# A Minibinder for a Bacteroidota PRD Domain Protein

Our target is a PRD domain-containing protein from Bacteroidota, and the sequence we work with may be a single domain of it.

Target sequence: MKTASVKELKDELKYKDEKELINIVLRLSRFKKENKELLTYLLFEAHHEDDYVESVKAKLDEQFLSVNTRNIYYAKKGIRKILKEAKKFIRYSGNKETEVAILIHFCKLLQDFQPYYSQSKVLRDICTRQIVLIKVRISTLHEDLQYDFEQELNMIDY

Starting minibinder, 86 residues: GLDKIQVLRILLAYLQNLLKNYKLSKALTKGAKKIMKMVRAVLKAYDDGATVKELSKEIADVLQAVLAYDEALGEADDNGKGVTDY

Predicted complex (target, then binder):
Amino acid sequence: MKTASVKELKDELKYKDEKELINIVLRLSRFKKENKELLTYLLFEAHHEDDYVESVKAKLDEQFLSVNTRNIYYAKKGIRKILKEAKKFIRYSGNKETEVAILIHFCKLLQDFQPYYSQSKVLRDICTRQIVLIKVRISTLHEDLQYDFEQELNMIDY
Amino acid sequence: GLDKIQVLRILLAYLQNLLKNYKLSKALTKGAKKIMKMVRAVLKAYDDGATVKELSKEIADVLQAVLAYDEALGEADDNGKGVTDY
């Protein structure tokens, strides 16, 4: 089935009344968990980005404490799941500064995840990959922001 | 601030290391090689005298490709397809 273009969707939505638009949005939110989460961000979090960042950091803290540490296989799987969740929350915001802040926090948590971090090249390589990507993303930021994030990055890029 | 040219050199070295030390799927290998080709083209133009401002579009294209590649790499890791440990 061919999907409509963004322009076609916009044109049709312009003629919907408020009640119809609310019902369409609510149906989208029930269709997929991620749609509900994105809508929640847009309605309740977008005006307080610093609060959003802190809530995501707190969720990552909890997730790291809950990683199954029976053996390195389960620990690695848990860490990969946490990174996937972090990137999902980053995508809802779309804010580059938020992305850098959350990924730096993830790397701090991963480096403190001992003894598994020191024992696993895979975990260290996950961290290295994120640090490279953080550097790429910082380079796209306005000059004023780069200095502050570089200081935070230097604390984890050893 | 971060020197964009130095970031590209670091990225190139990282992708070379990834290809050397990990068993990647065909798609992930092709993606990494494509990004490396893009980075090398930008670095060659810079070494030949182009400025960062003149290369701004090409640099932006590289950064977007890296973001898409990272998403693909993460999805493959989650499914056990792509990056394989020793």
């Amino acid at each position: 089935m061919k999907t409509a273009s963004v322009k076609e969707l916009k044109d049709e939505l312009k003629y919907k009344d408020e009640k119809e638009l609310i019902n369409i949005v609510l149906r989208l939110s029930r269709f997929k968990k991620e749609n509900k989460e994105l809508l929640t961000y847009l309605l309740f979090e977008a005006h307080h980005e610093d609060d959003y960042v802190e809530s995501v950091k707190a969720k990552l803290d909890e997730q790291f404490l809950s990683v199954n540490t029976r053996n390195i296989y389960y620990a690695k799987k848990g860490i990969r799941k946490i990174l996937k969740e972090a990137k999902k929350f980053i995508r809802y915001s779309g804010n580059k500064e938020t992305e850098v802040a959350i990924l730096i926090h993830f790397c701090k948590l991963l480096q403190d995840f001992q003894p598994y971090y020191s024992q696993s090249k895979v975990l260290r390589d996950i961290c290295t990959r994120q640090i490279v990507l953080i550097k790429v993303r910082i380079s796209t930021l306005h000059e004023d922001l780069q200095y502050d994030f570089e200081q935070e990055l230097n604390m984890i890029d050893y | 601030g971060l020197d964009k040219i130095q970031v590209l050199r670091i990225l190139l070295a990282y992708l070379q290391n990834l290809l050397k030390n990990y068993k990647l799927s065909k798609a992930l290998t092709k993606g990494a090689k494509k990004i490396m080709k893009m980075v090398r083209a930008v670095l060659k133009a810079y070494d030949d005298g182009a400025t960062v401002k003149e290369l701004s579009k090409e640099i932006a294209d590289v950064l977007q490709a890296v973001l898409a590649y990272d998403e693909a790499l993460g999805e493959a890791d989650d499914n056990g397809k792509g990056v394989t440990d020793y």

The site lies on the target's helices. Picture a hydrophobic stretch, V132, L133, V136 and I138, interspersed with polar and charged residues such as R129, K135, R137 and S139. The target also offers the basic R80, K84 and K87, and the acidic D125 and E150. The binder meets this surface with its first and third helices and some loop residues.

None of these binders has been made or tested, so the structures and binding effects are all predictions. We compare each variant with the current lead, the best design up to that point.

## The loops and chain ends

We begin with Y86N, which is predicted to be neutral for binding. This is the binder's C-terminal residue, and neither tyrosine nor asparagine keeps a stable contact with the target. The neighboring binder residue D85 loses its salt bridge to target K76, apparently at little cost. The starting design remains the current lead.

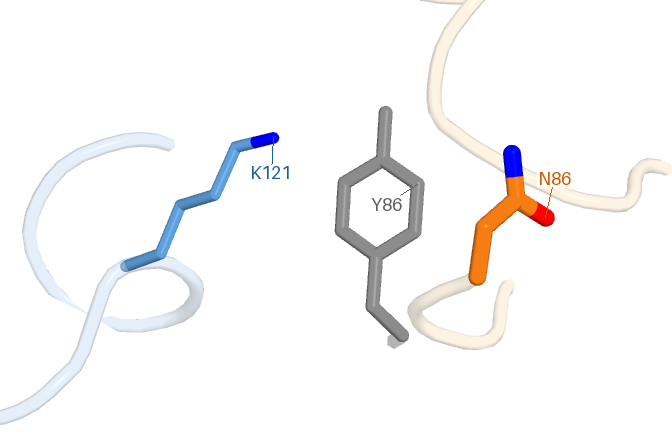
Y86N is shown near target K121, with the old side chain in gray, the new one in orange and the target in blue. Each close-up shows one of several predicted models, with close polar atoms joined by dashes; some don't hold up in repeat predictions, and the text doesn't count them.

At the other end of the chain, L2M is expected to leave binding as is. Leucine rests against target K135, I138, S139 and E150, with backbone hydrogen bonds to Q146 and E150. Methionine, also hydrophobic and of similar size, reproduces all of that. The current lead keeps its leucine.

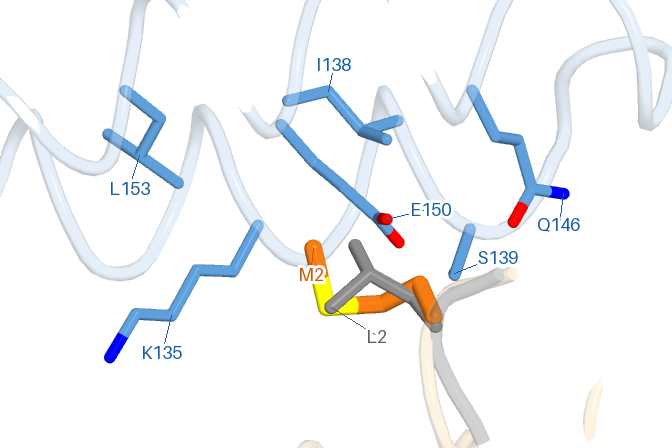
L2M is shown among target K135, I138, S139, Q146, E150 and L153.

Swap in Y22N and V83Q together, and the binder is predicted to bind much like the current lead. Y22 hydrogen-bonds to target K121 and D125, and the shorter asparagine holds neither. Position 83 has no lasting contact before or after. The binder also shifts: its V7 comes off target V136, Y14 off V132, and D85 off K76. The contacts don't explain why so much change costs so little. Neither swap is kept.

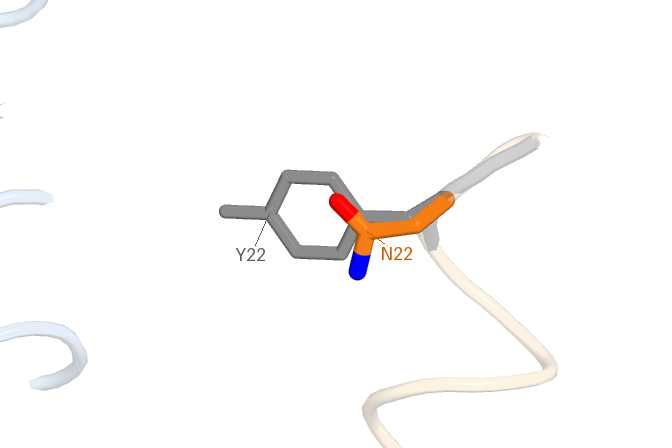
Y22N is shown with the old binder laid onto the new pose and no target residue near enough to draw.

## The third helix and the basic residues

L73I is neutral for predicted binding. The leucine, on the binder's third helix, only grazes target R129, and isoleucine makes no persistent contact. There seems to be little here to lose, and the leucine stays.

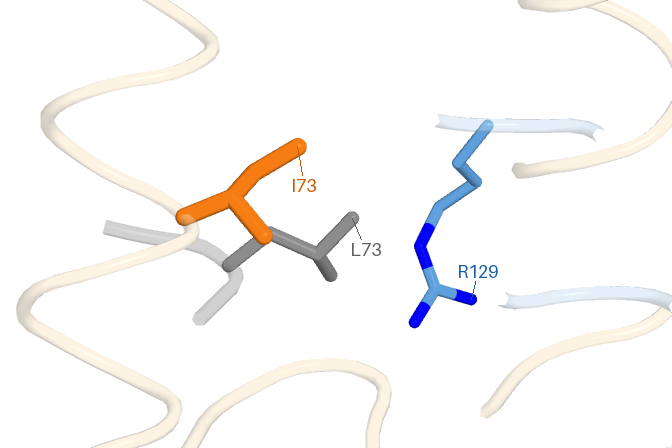
L73I is shown beside target R129.

D78W is expected to leave binding about where it is. The aspartate just brushes target R80 and K84. Tryptophan offers a much larger surface, but it never settles against the target, so the extra bulk presumably goes unused. We keep the aspartate.

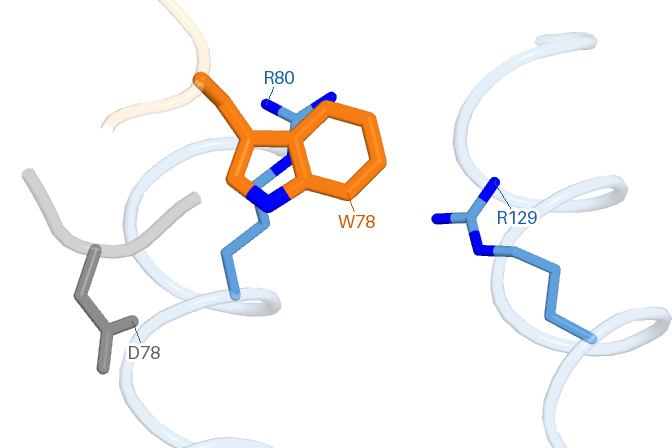
D78W is shown with target R80 and R129, the old binder laid onto the new pose.

Swap in D70Q, and we end up with a weaker predicted binder. D70 forms a salt bridge with target K87 and lies against L133. Glutamine is longer and uncharged, so losing that ion pair is a plausible cause. This variant can't be placed on the target with confidence, though, so we can't say what the glutamine does. D70 stays.

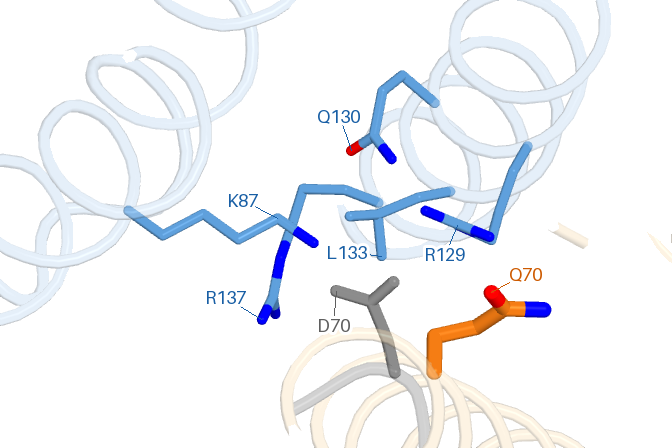
D70Q is shown with target K87, R129, Q130, L133 and R137.

The pair G1K and L67D is computed to be neutral for binding. Position 1 only skims the target with either residue. L67 lies against target R137, and aspartate turns that contact into a salt bridge, while binder E71 gains one with target R91. But the aspartate also sits near the target's negatively charged E99. Repulsion and lost packing may cancel the attraction, and the pair is not carried forward.

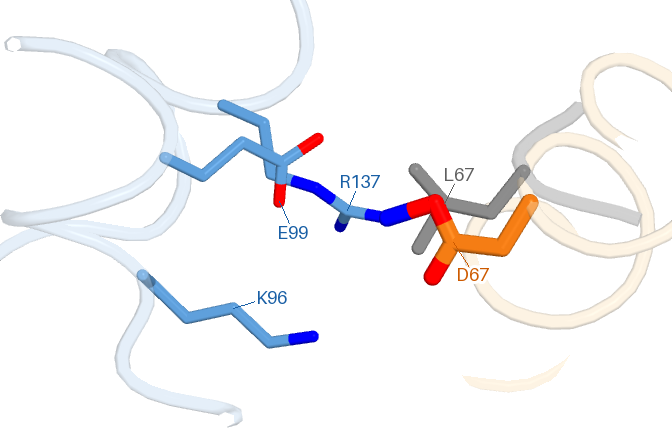
L67D is shown with target K96, E99 and R137.

## The loops and the start of the first helix

Y22L is expected to make no real difference to binding. Leucine has no hydroxyl and gives up the tyrosine's contacts with target K121 and D125, and the bridge from binder D85 to target K76 goes too. Taken with the asparagine variant, this suggests that these polar contacts add little, perhaps because water serves as an equally good partner. Y22 remains.

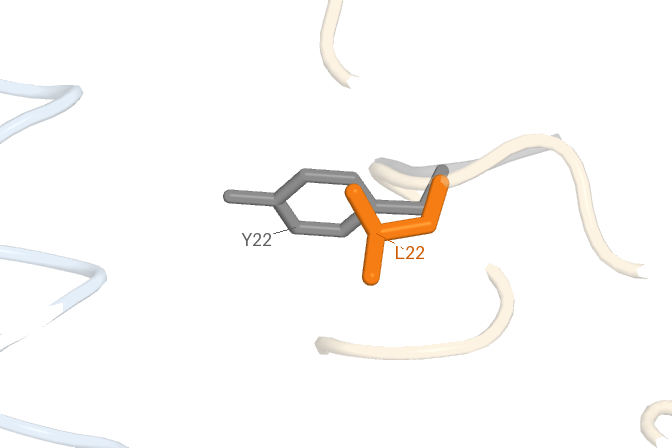
Y22L is shown with the old binder laid onto the new pose and no target residue within drawing range.

Swap in V83W, and predicted binding ends up about level with the current lead. The valine, in the binder's tail, has no consistent partner, and tryptophan only just reaches target R80 and R129. An aromatic ring can stack well on arginine, but such a glancing touch is probably too little to matter. The swap is set aside.

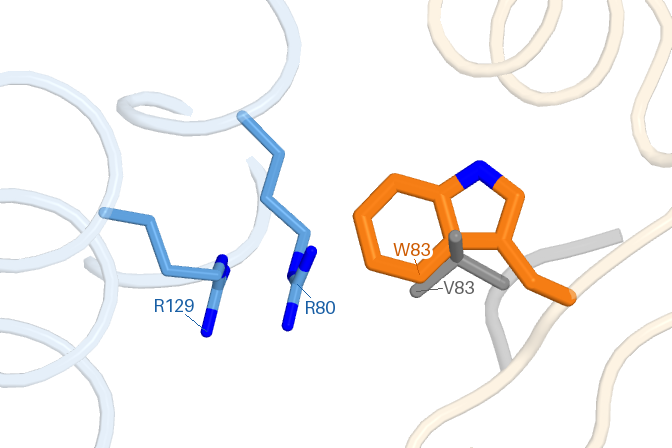
V83W is shown with target R80 and R129, the old binder laid onto the new pose.

K4Y is predicted to be unfavorable for binding. The lysine, early in the binder's first helix, leans on target S139. A stiff aromatic ring may fit poorly where a flexible, charged chain sits, but the variant has no reliable bound arrangement to check that against. Our current lead is still the starting design.

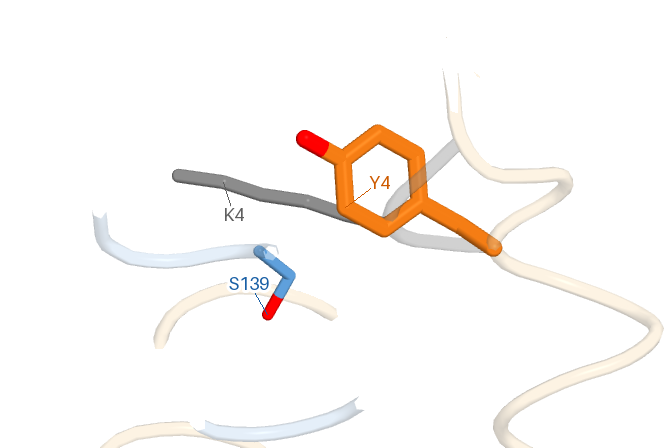
K4Y is shown beside target S139.

## Around target V136 and R137

L11V with L63F is expected to improve binding. On the first helix, L11 grazes target V132, and valine lightly touches both V132 and V136. On the third, L63 sits against target V136, and phenylalanine keeps that contact while extending to S139. Binder D78 also comes to rest on target K84.

The broader ring plausibly covers the hydrophobic stretch better, but the swaps arrive together, so we can't credit either alone. Both go into the new current lead.

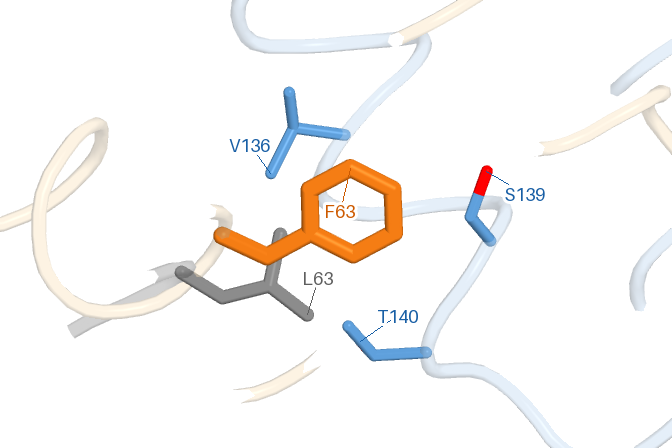
L63F is shown with target V136, S139 and T140.

Swap in K4N and L67E, and the binder ends up weaker in the prediction. Asparagine retains only a faint touch on target S139. L67, which in the current lead covers target V136 as well as R137, becomes a glutamate that forms salt bridges with K96 and R137 but leaves V136. Elsewhere, binder D77 gains a bridge to target R129, and binder F63 loses target S139.

Notice that new salt bridges don't guarantee a gain. The lost packing may outweigh them, and either swap could be responsible. Neither is kept.

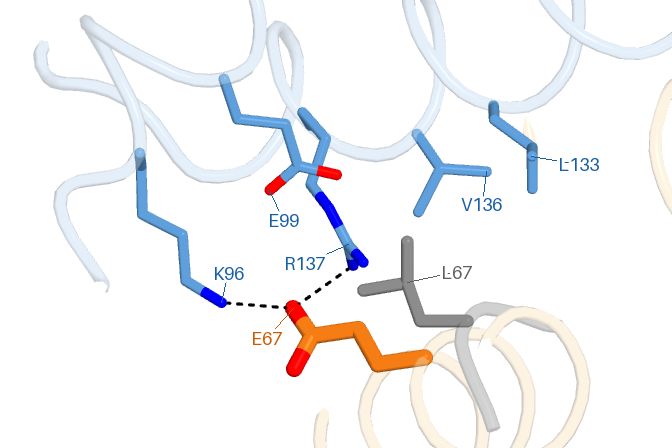
L67E is shown with target K96, E99, L133, V136 and R137.

Q64K is modelled as neutral for binding. Although it comes right after F63 on the binder's third helix, neither glutamine nor lysine engages the target in a sustained way. The added charge seems to find no partner, and Q64 stays.

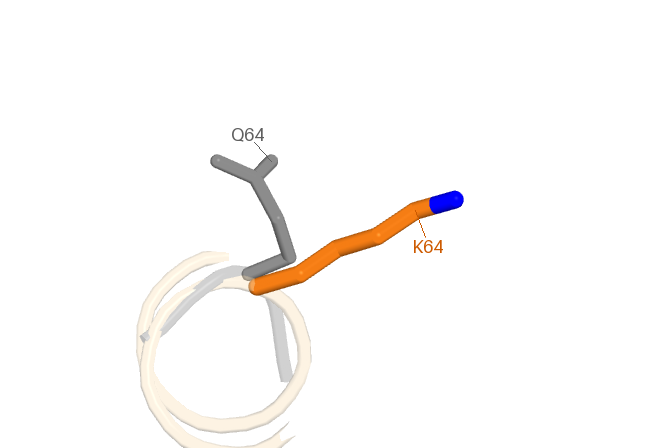
Q64K is shown with no target residue close enough to draw.

## Around target K135 and E150

Now take L2M on the current lead, where it is expected to improve binding. In this background, L2 still lies against target K135, I138 and E150, with a backbone hydrogen bond to E150, but it lacks its earlier contacts with S139 and Q146. With methionine, both return.

So why is the same swap neutral in the starting design? Probably because leucine already makes those contacts there, whereas here the more flexible methionine has something to recover. M2 joins the current lead.

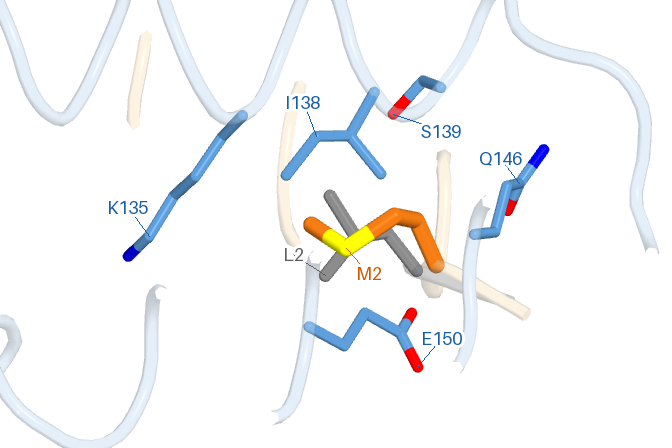
L2M is shown with target K135, I138, S139, Q146 and E150.

Swap in V7R, and we get a far weaker predicted binder. The valine, on the first helix, nestles against target K135 and V136. Arginine stays against K135, hydrogen-bonds to its backbone and to target S139, and forms a salt bridge with E150. But it leaves V136, the binder shifts, and M2 loses its packing against target K135, I138 and S139.

New contacts from binder I10 to target V132 and from binder E71 to target R91 don't make up for it. The likely reading is that a long, charged side chain displaces more valuable packing. V7 stays.

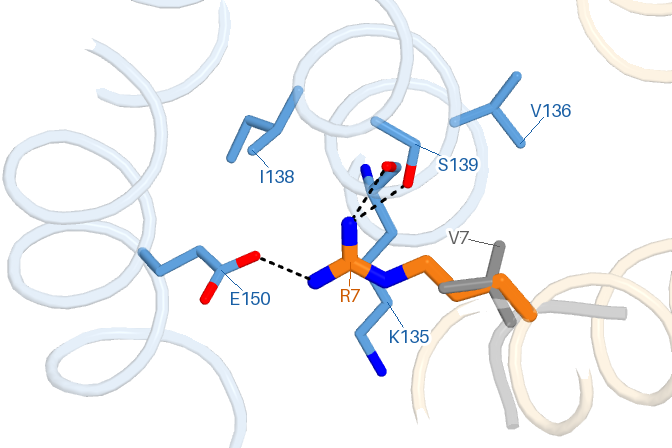
V7R is shown with target K135, V136, I138, S139 and E150.

## Around target K87, R129 and L133

V11L with D70N is predicted to be strongly unfavorable for binding. Position 11 returns to leucine, which only brushes target V132. In the current lead, D70 forms salt bridges with target K87 and R129, plus a backbone hydrogen bond to R129. Asparagine, similar in shape but neutral, keeps only the packing against L133. Binder G1 gains a backbone hydrogen bond to target E143.

The lost charge is the natural suspect, given D70Q, although V11L may contribute. We keep neither swap.

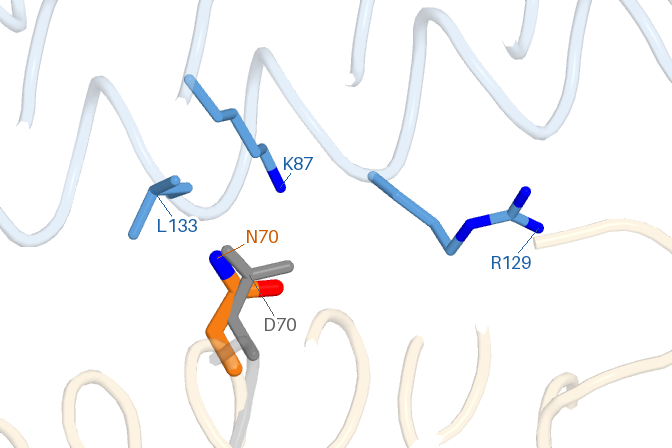
D70N is shown with target K87, R129 and L133.

V66Y is expected to strengthen binding. The valine, on the third helix, scarcely reaches target L133 and V136, whereas tyrosine settles against V132 and V136. Binder Y14 also picks up target T128, while binder L73 comes off target R129 and binder D78 loses a salt bridge to target K84. The ring probably covers hydrophobic surface that valine leaves open, enough to outweigh those losses. This variant becomes the current lead.

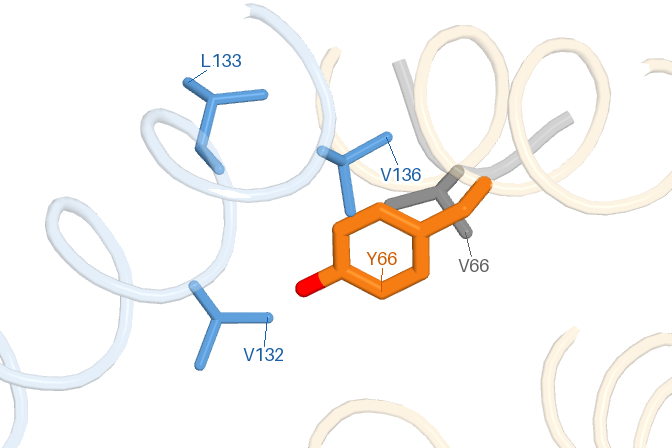
V66Y is shown with target V132, L133 and V136.

Swap in D70M, and the binder is computed to end up weaker. Methionine lies along target R129 and L133, but the salt bridges to K87 and R129 and the backbone hydrogen bond disappear. Binder Y14 and D77 gain polar contacts with target R129, and binder I10 meets target V132, without closing the gap. As with glutamine and asparagine, the missing negative charge is the likely cause. D70 stays.

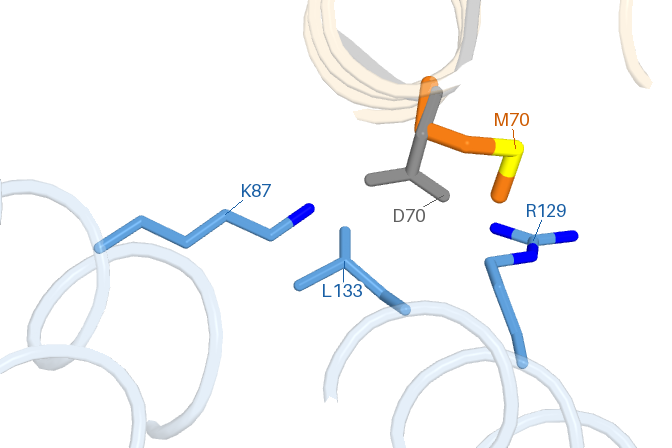
D70M is shown with target K87, R129 and L133.

## The whole interface

The best design in the series carries L2M, L11V, L63F and V66Y. It is predicted to bind far better than the start, and its interface is modelled with confidence.

Final sequence: GMDKIQVLRIVLAYLQNLLKNYKLSKALTKGAKKIMKMVRAVLKAYDDGATVKELSKEIADVFQAYLAYDEALGEADDNGKGVTDY

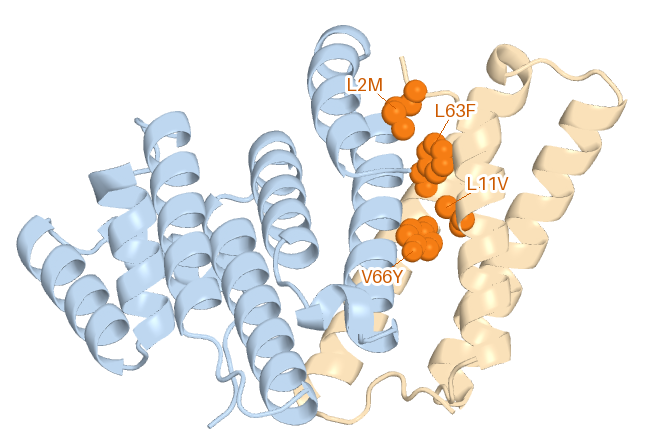
The whole final complex is shown with the target in pale blue, the binder in pale orange and the side chains that differ from the start as orange spheres.

So what does this target want? The predictions favor hydrophobic coverage around target V132 and V136. On the binder, that means an aromatic Y66, with a compact V7 and a nonpolar L67. F63 and V11 are favored as a pair. In that background, methionine is preferred at binder position 2, against target K135, I138, S139 and E150.

They also favor a well-placed negative charge, binder D70, paired with target K87 and R129. Every variant that replaces it fares worse. By contrast, binder positions 22, 64, 73, 78, 83 and 86 tolerate the swaps tried.

The predictions argue against arginine at binder position 7 and tyrosine at position 4, where lysine is the safer choice. And they give no reason to trade hydrophobic packing for extra salt bridges: at positions 7 and 67, no variant making that trade comes out ahead.